Designing a minibinder against a DUF4174 domain-containing protein

A tyrosine on a strand is the lone aromatic residue in the binding site of our target, a DUF4174 domain-containing protein from Lewinellaceae. Beside it lie a proline-bearing loop and a helix with both hydrophobic and charged side chains. All structures and outcomes here are computed, and none comes from an assay.

Target sequence: MKLLLPLILLTVLPELAGAQSPEDFRWKSRVVVLFTPAMDDPLFVEQYELLRARVEELDERQVQIVMATPNGERENSGMFLGESASAHYYDYFSAAPYQLELVLVGLDGTEKYRARNTITPVSVLLELIDGMPMRQRELKQGYGNESRISKKGKNIPPRKGGG

Starting binder, 89 residues: MSEEEREREIERLMRLFREDPEAFDRILRRKLRRLRERLREGGDDPDEGSEEALSILIEVYHRLAEQAKDPEERRRIFRIFEKAFSGPN

Computed backbone of the complex, before any changes:
Amino acid sequence: MKLLLPLILLTVLPELAGAQSPEDFRWKSRVVVLFTPAMDDPLFVEQYELLRARVEELDERQVQIVMATPNGERENSGMFLGESASAHYYDYFSAAPYQLELVLVGLDGTEKYRARNTITPVSVLLELIDGMPMRQRELKQGYGNESRISKKGKNIPPRKGGG
Amino acid sequence: MSEEEREREIERLMRLFREDPEAFDRILRRKLRRLRERLREGGDDPDEGSEEALSILIEVYHRLAEQAKDPEERRRIFRIFEKAFSGPN
């Protein structure tokens, strides 16, 4: 449910609006965008379940998952984009409406990886992220006592984005 | 590395997969182990050679998956890469 507590809504207002554009994630989180022809597309369902099975490792790396269909959902339910946002994402990434596409966007807002009509192993995504310069800096800087962005995640619970 | 050298390495690895998948698996795992060791040791700055090596391995996955005409081969390719990229710990 994306209707958050009033305080959380106030503090994350740009992020609620930011689910509407890829640029809203820049310097806040990495993004995995899943483009699917339909919510029940077999490849999409398989890819999504693989991601869900490793959600703690994705959260450690500040990854948000965004999902779009060609016509969008009538409501932004946190998982799927509505019609206007969905159209924007398809245009922004030049994604095809007839197949599963997965796009990994780095903290700097640039596309780091793209798969078309193929299931991507989550371990490949994790290795890609761990090789990024910004990820290296995060690990060296830590977060207070210990880094939640480290190889295994340790002390501070990962931040969980809506969706 | 030049675009030509990159393509030659990709083609070499794809040929290895087709000719000897078990040797491919061992080589893939070794390359990823070396990459992880360099990342774990940290250095003064990001290792650009490691980024290029990683991108080559991922491109090999994409091409092998695209060329697989059999769901069992596609699944085998997925499992080889998924396991290799999972790391030791």
């Amino acid at each position: 449910m994306k209707l958050l507590l009033p305080l959380i809504l106030l503090t994350v207002l740009p992020e609620l609006a930011g689910a509407q554009s890829p640029e809203d994630f820049r310097w806040k989180s990495r993004v995995v965008v899943l483009f699917t022809p339909a919510m029940d597309d077999p490849l999409f369902v398989e890819q999504y379940e693989l991601l869900r099975a490793r959600v703690e490792e994705l959260d450690e790396r500040q990854v948000q998952i965004v999902m779009a269909t060609p016509n969008g959902e009538r409501e932004n339910s946190g998982m799927f984009l509505g019609e206007s946002a969905s159209a924007h994402y398809y245009d922004y990434f030049s994604a095809a409406p007839y197949q599963l596409e997965l796009v990994l966007v780095g903290l700097d807002g640039t596309e780091k990886y793209r798969a078309r009509n193929t299931i991507t192993p989550v371990s490949v995504l994790l290795e890609l992220i761990d090789g990024m310069p910004m990820r290296q800096r995060e690990l060296k800087q830590g977060y207070g006592n210990e880094s939640r962005i480290s190889k295994k995640g340790k002390n501070i619970p990962p931040r969980k984005g809506g969706g | 590395m030049s675009e030509e050298e990159r393509e030659r390495e990709i083609e070499r690895l794809m040929r290895l997969f087709r000719e000897d998948p078990e040797a491919f698996d061992r080589i893939l795992r070794r390359k990823l182990r070396r990459l992880r060791e360099r990342l774990r040791e940290g250095g003064d700055d990001p290792d650009e050679g490691s980024e290029e090596a990683l991108s080559i391995l991922i491109e090999v996955y994409h091409r092998l998956a695209e060329q697989a005409k059999d769901p069992e081969e596609r699944r085998r390719i997925f499992r080889i890469f998924e396991k290799a990229f999972s790391g030791p710990n």

The binder meets the target through its second, third and fourth helices and the loop between the second and third. Each trial makes one edit to the baseline, meaning the best design so far.

1. E82S shortens a glutamate in the binder's fourth helix that rests against target P121 and makes a backbone hydrogen bond to S123. Predicted binding verdict: greatly worsened. Serine keeps both interactions, and binder H62 gains contact with target A115, so the contacts do not explain the loss. Glutamate's charge or its stronger preference for helices may matter.

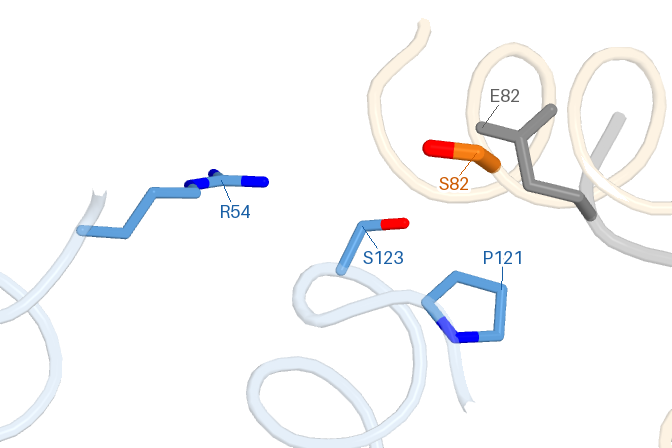
E82S near target R54, P121 and S123, with the old side chain gray, the new one orange and the target's residues blue. Here and below, any dashes link polar atoms that lie close in one sampled model; the text follows the consensus of the predictions, so the two can differ.

2. Y61I replaces a third-helix tyrosine that hydrogen bonds to the backbone of target I119 and packs against P121. The edit appears to impair predicted binding severely. The variant has no reliable placement on the target. Isoleucine offers neither a hydroxyl nor a flat ring to lay against proline, and either absence could be responsible.

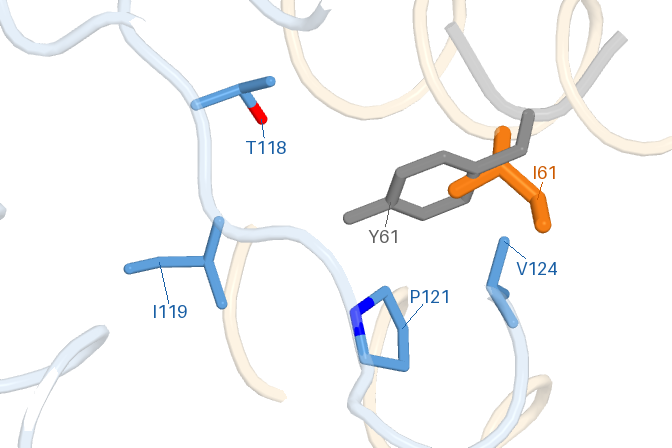
Y61I beside target T118, I119, P121 and V124.

3. E51M changes a third-helix glutamate that only grazes target G131 and P133. In predicted binding, it leaves the binder on par with the baseline. Methionine settles against G131, but this small peripheral contact apparently adds little. The edit is not kept.

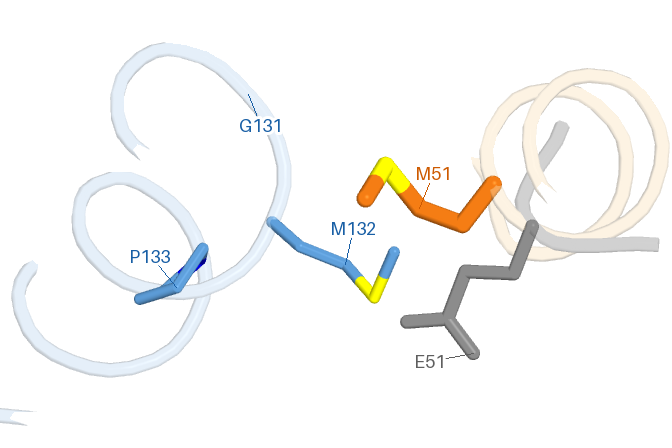
E51M beside target G131, M132 and P133.

4. D44G removes the side chain of a binder loop aspartate that brushes target K140. Predicted binding verdict: improved. Glycine makes only light contact with Q136 and K140, while binder H62 gains contact with target A115. That gain also accompanied E82S, so it is no guarantee of improvement. Glycine may instead let the loop adopt a less strained shape. D44G joins the baseline.

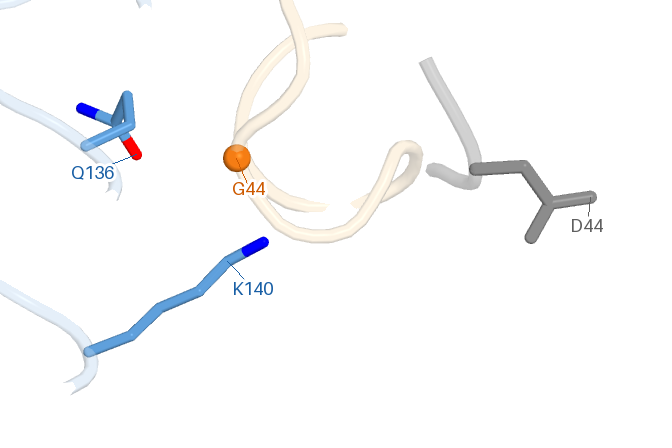
D44G near target Q136 and K140, with the old binder laid onto the new pose.

5. A65K lengthens a third-helix alanine that just reaches target T118. The edit appears to weaken modelled binding sharply. The resulting pose is too uncertain to interpret. A slight contact need not mean spare room, and a long, charged lysine may crowd the target's loop.

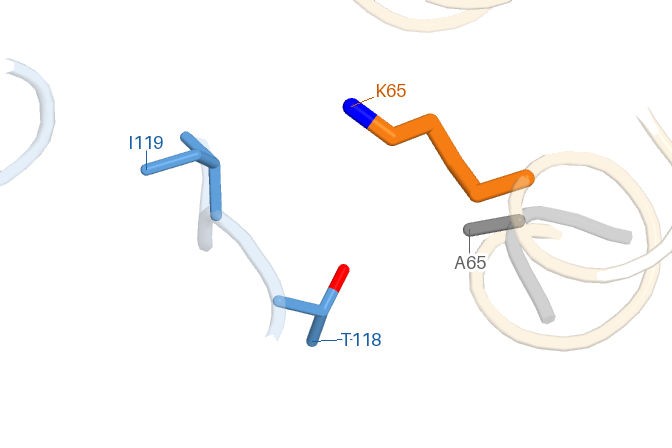
A65K beside target T118 and I119.

6. D47Y puts a ring in place of a binder loop aspartate that has no consistent contact with the target. For binding, it is predicted to make the binder inferior to the baseline. Tyrosine packs against target M132 and P133, but binder G43 loses its backbone hydrogen bond to K140, and binder P46 loses contact with P133. The new ring probably displaces the loop, costing more than it gains.

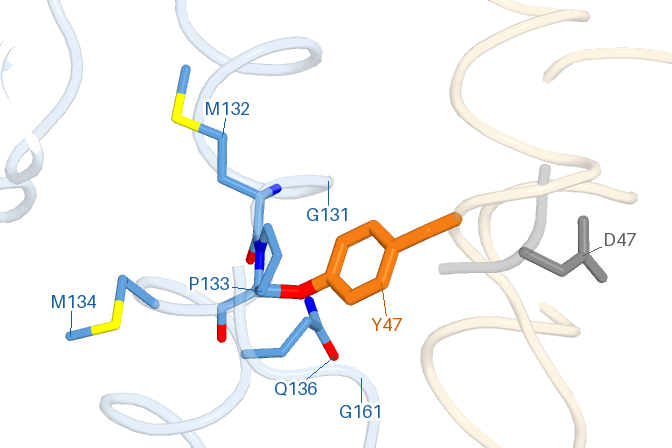
D47Y near target G131, M132, P133, M134 and Q136.

7. F78Y adds a hydroxyl to a fourth-helix phenylalanine nestled against target L50, I119 and P121. Predicted binding verdict: worsened. Tyrosine retains these neighbours and also touches T120, but gains no hydrogen bond to the target. A polar group without a partner is likely a poor fit for this hydrophobic patch.

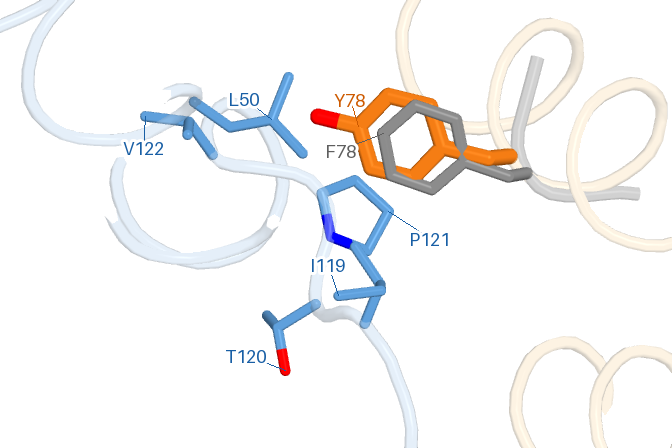
F78Y among target L50, I119, T120, P121 and V122.

8. F85G strips away a fourth-helix ring that lies across target S123, V124 and E127. The edit appears to damage predicted binding badly. No convincing arrangement of the complex emerges. Glycine leaves this stretch of the target's helix uncovered, and it may also loosen the binder's own helix.

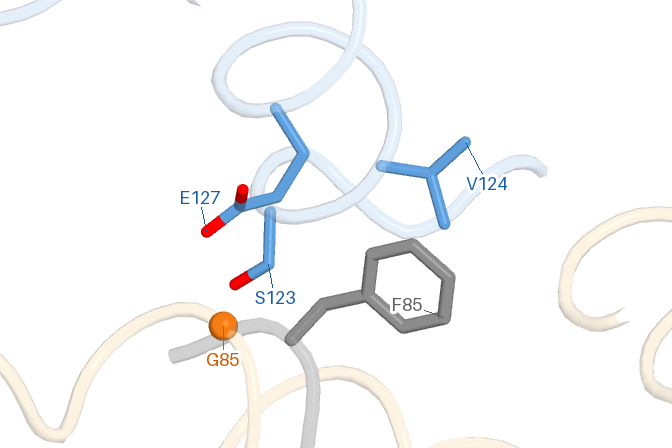
F85G beside target S123, V124 and E127.

9. H62I replaces a third-helix histidine that hydrogen bonds to target Y113 and packs against both Y113 and A115. In predicted binding, the variant is far inferior to the baseline. Isoleucine still touches Y113 but loses the hydrogen bond and the A115 contact. Elsewhere, binder P46 gains contact with target Q136, while binder R36 no longer packs against target E127. Hydrophobic contact alone seems unable to replace histidine's polar pairing.

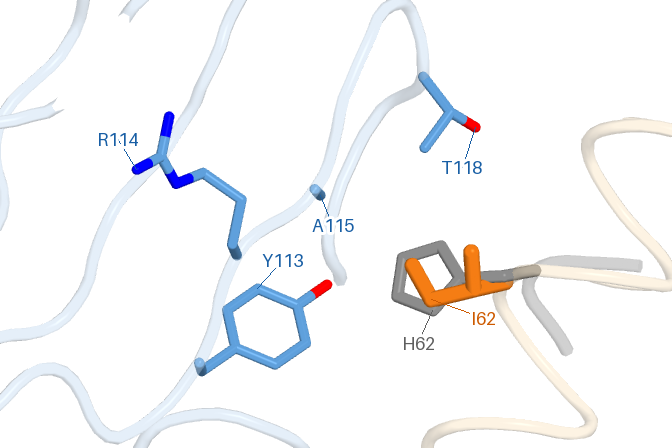
H62I beside target Y113, R114, A115 and T118.

10. E82Q swaps an acid for an amide at the binder position that contacts target P121 and S123. Predicted binding verdict: much worsened. Glutamine preserves the packing and the backbone hydrogen bond, so the contacts again offer no explanation. Because it closely matches glutamate in size and also suits helices, the missing negative charge becomes the leading suspect.

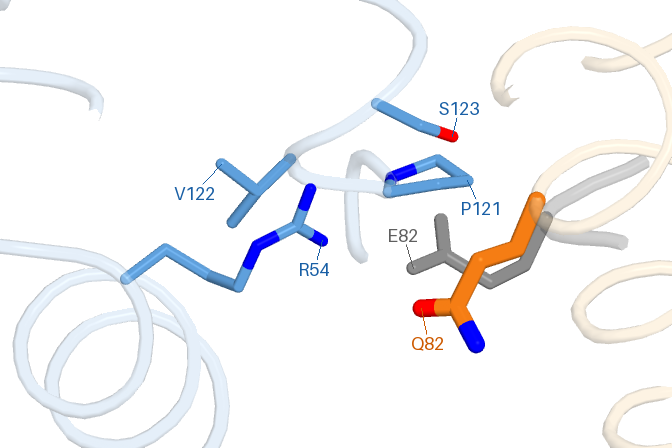
E82Q near target R54, P121, V122 and S123.

11. H62Y enlarges the binder ring that hydrogen bonds to target Y113 and rests against A115. The edit appears to reduce predicted binding greatly. The variant's position on the target is unresolved. Tyrosine can form hydrogen bonds, but its hydroxyl lies farther out than histidine's nitrogens. Taken with H62I, this suggests a need for a compact side chain with a precisely placed polar atom.

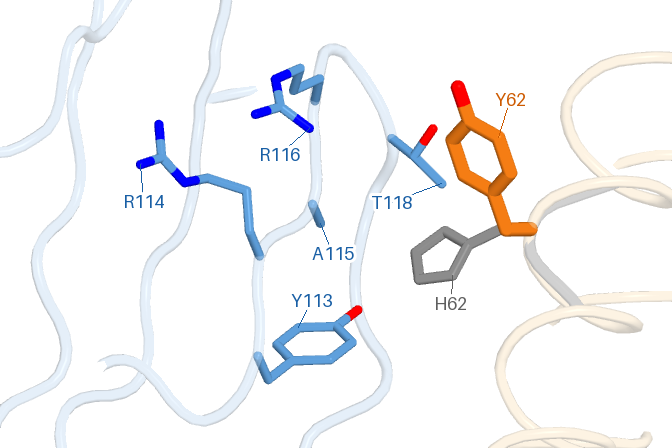
H62Y near target Y113, R114, A115, R116 and T118, with the variant laid onto the earlier design's pose.

12. F85Q substitutes a flexible, polar side chain for the binder phenylalanine covering target S123, V124 and E127. Its expected binding falls far below that of the baseline. As with glycine, no dependable pose is found. Glutamine is comfortable in a helix, so the likelier common cause is loss of the broad hydrophobic ring.

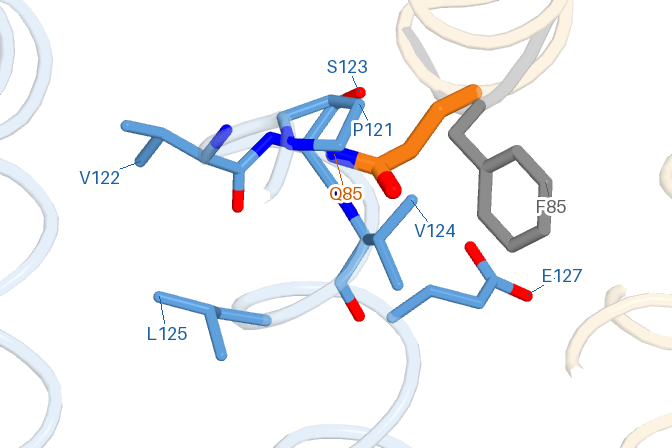
F85Q near target P121, S123, V124 and E127, with the variant laid onto the earlier design's pose.

13. E82L makes the binder residue beside target P121 and S123 hydrophobic. Predicted binding verdict: severely worsened. The complex has no well-defined geometry. Leucine favors helices and could in principle pack against proline, so the result fits the idea that this position needs its charge.

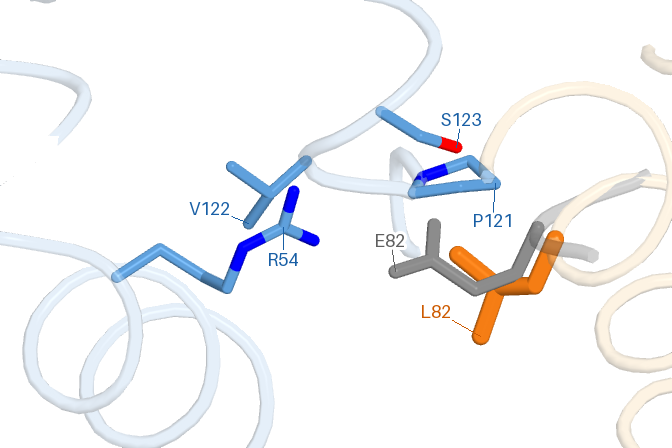
E82L near target R54, P121, V122 and S123, with the variant laid onto the earlier design's pose.

14. E82K reverses the charge of that same glutamate, next to target P121 and S123. The edit appears to impair modelled binding heavily. Again the binder cannot be placed with confidence. Serine, glutamine, leucine and lysine all lack the negative charge, which may complement nearby target R54 or the start of the target's helix. This remains an inference, since no salt bridge is seen for E82.

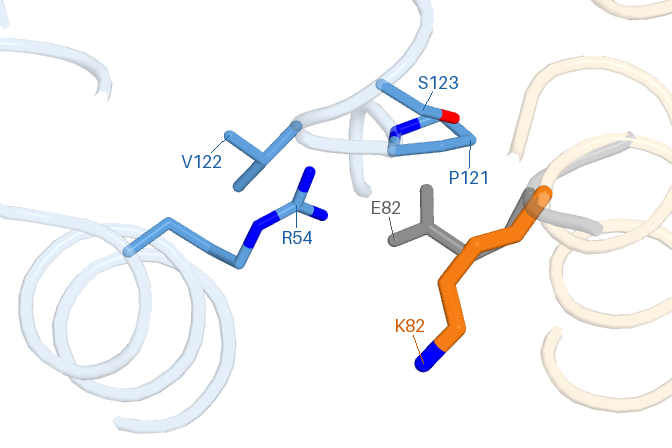
E82K near target R54, P121, V122 and S123, with the variant laid onto the earlier design's pose.

15. L32Y enlarges a second-helix leucine that makes only glancing contact with target E127. In predicted binding, it leaves the binder far inferior to the baseline. There is no trustworthy pose from which to read a cause. The ring might crowd E127 or disturb packing among the binder's own helices.

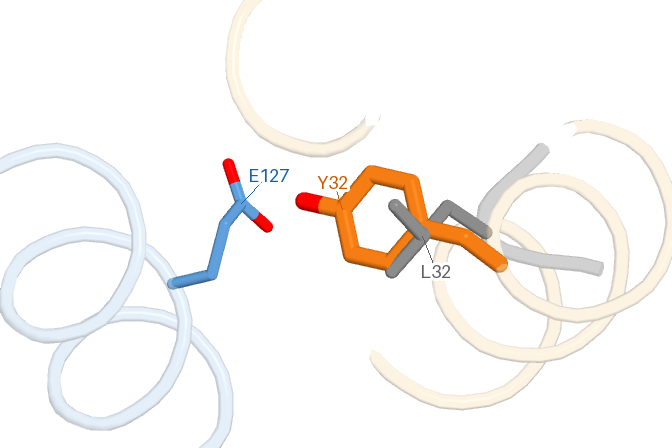
L32Y beside target E127.

16. R36Y replaces a second-helix arginine that packs against target E127 and forms a salt bridge with it. Predicted binding verdict: greatly worsened. The variant finds no clear seat on the target. Neutral tyrosine cannot supply the salt bridge, and its rigid ring probably adapts less well than arginine's flexible chain.

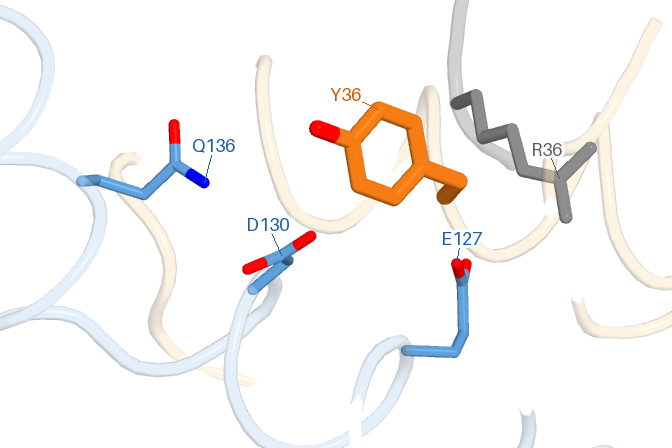
R36Y near target E127, D130 and Q136.

17. L54K puts a positive charge on the binder's third helix, replacing a leucine that packs against target L128. The edit appears to improve predicted binding. Lysine only skims target E127, L128 and G131, so closer packing does not account for the gain. Its charge may suit the acidic surroundings of target E127 and D130, although no new salt bridge is seen. L54K joins the baseline.

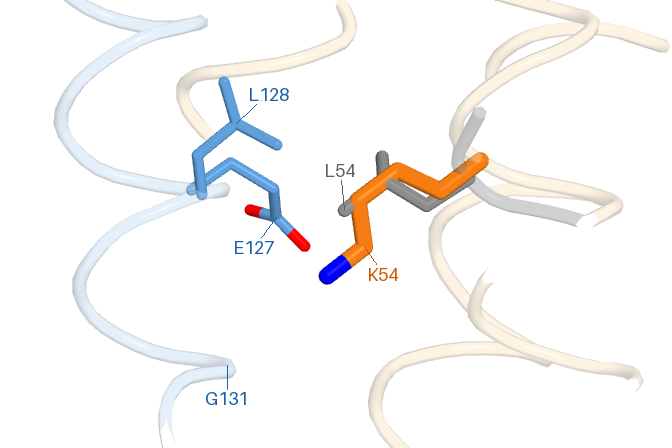
L54K beside target E127, L128 and G131.

The best design carries D44G and L54K. Its predicted binding is far better than that of the starting binder, and its interface is modelled with confidence.

Final sequence: MSEEEREREIERLMRLFREDPEAFDRILRRKLRRLRERLREGGGDPDEGSEEAKSILIEVYHRLAEQAKDPEERRRIFRIFEKAFSGPN

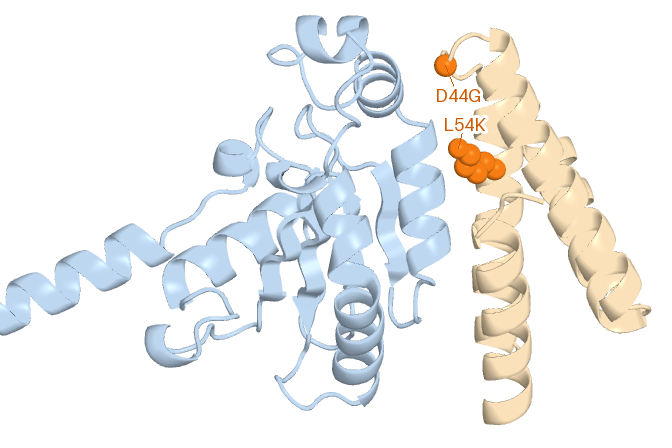
The whole final complex, with the target pale blue, the binder pale orange and the side chains that differ from the start shown as orange spheres.

What does this target want from a binder? The predictions favor aromatic side chains with specific jobs. Binder Y61 bonds to the backbone of target I119 and rests against P121, while the compact H62 pairs with target Y113. Phenylalanine suits binder position 78, against target L50, I119 and P121, and position 85, over target S123, V124 and E127. Binder I58 adds hydrophobic contact with target Y113, V124 and L128, though no trial tests it.

Around these residues, the predictions favor well-placed charges: arginine at binder position 36 for the salt bridge with target E127, lysine at 54 in the same neighbourhood, and glutamate at 82 beside target P121 and S123. In the binder's loop, they favor glycine at 44 and keeping the contacts of G43 and P46 with target K140 and P133.

They argue against removing the rings at binder positions 61, 62 and 85, adding a hydroxyl at 78, neutralizing or reversing the charge at 82, and introducing large side chains such as tyrosine at 32, 36, 47 or 62 or lysine at 65. Extra contact alone brings no predicted benefit at 47, 51 or 78, whereas both retained edits change residues outside this aromatic core and leave its contacts intact.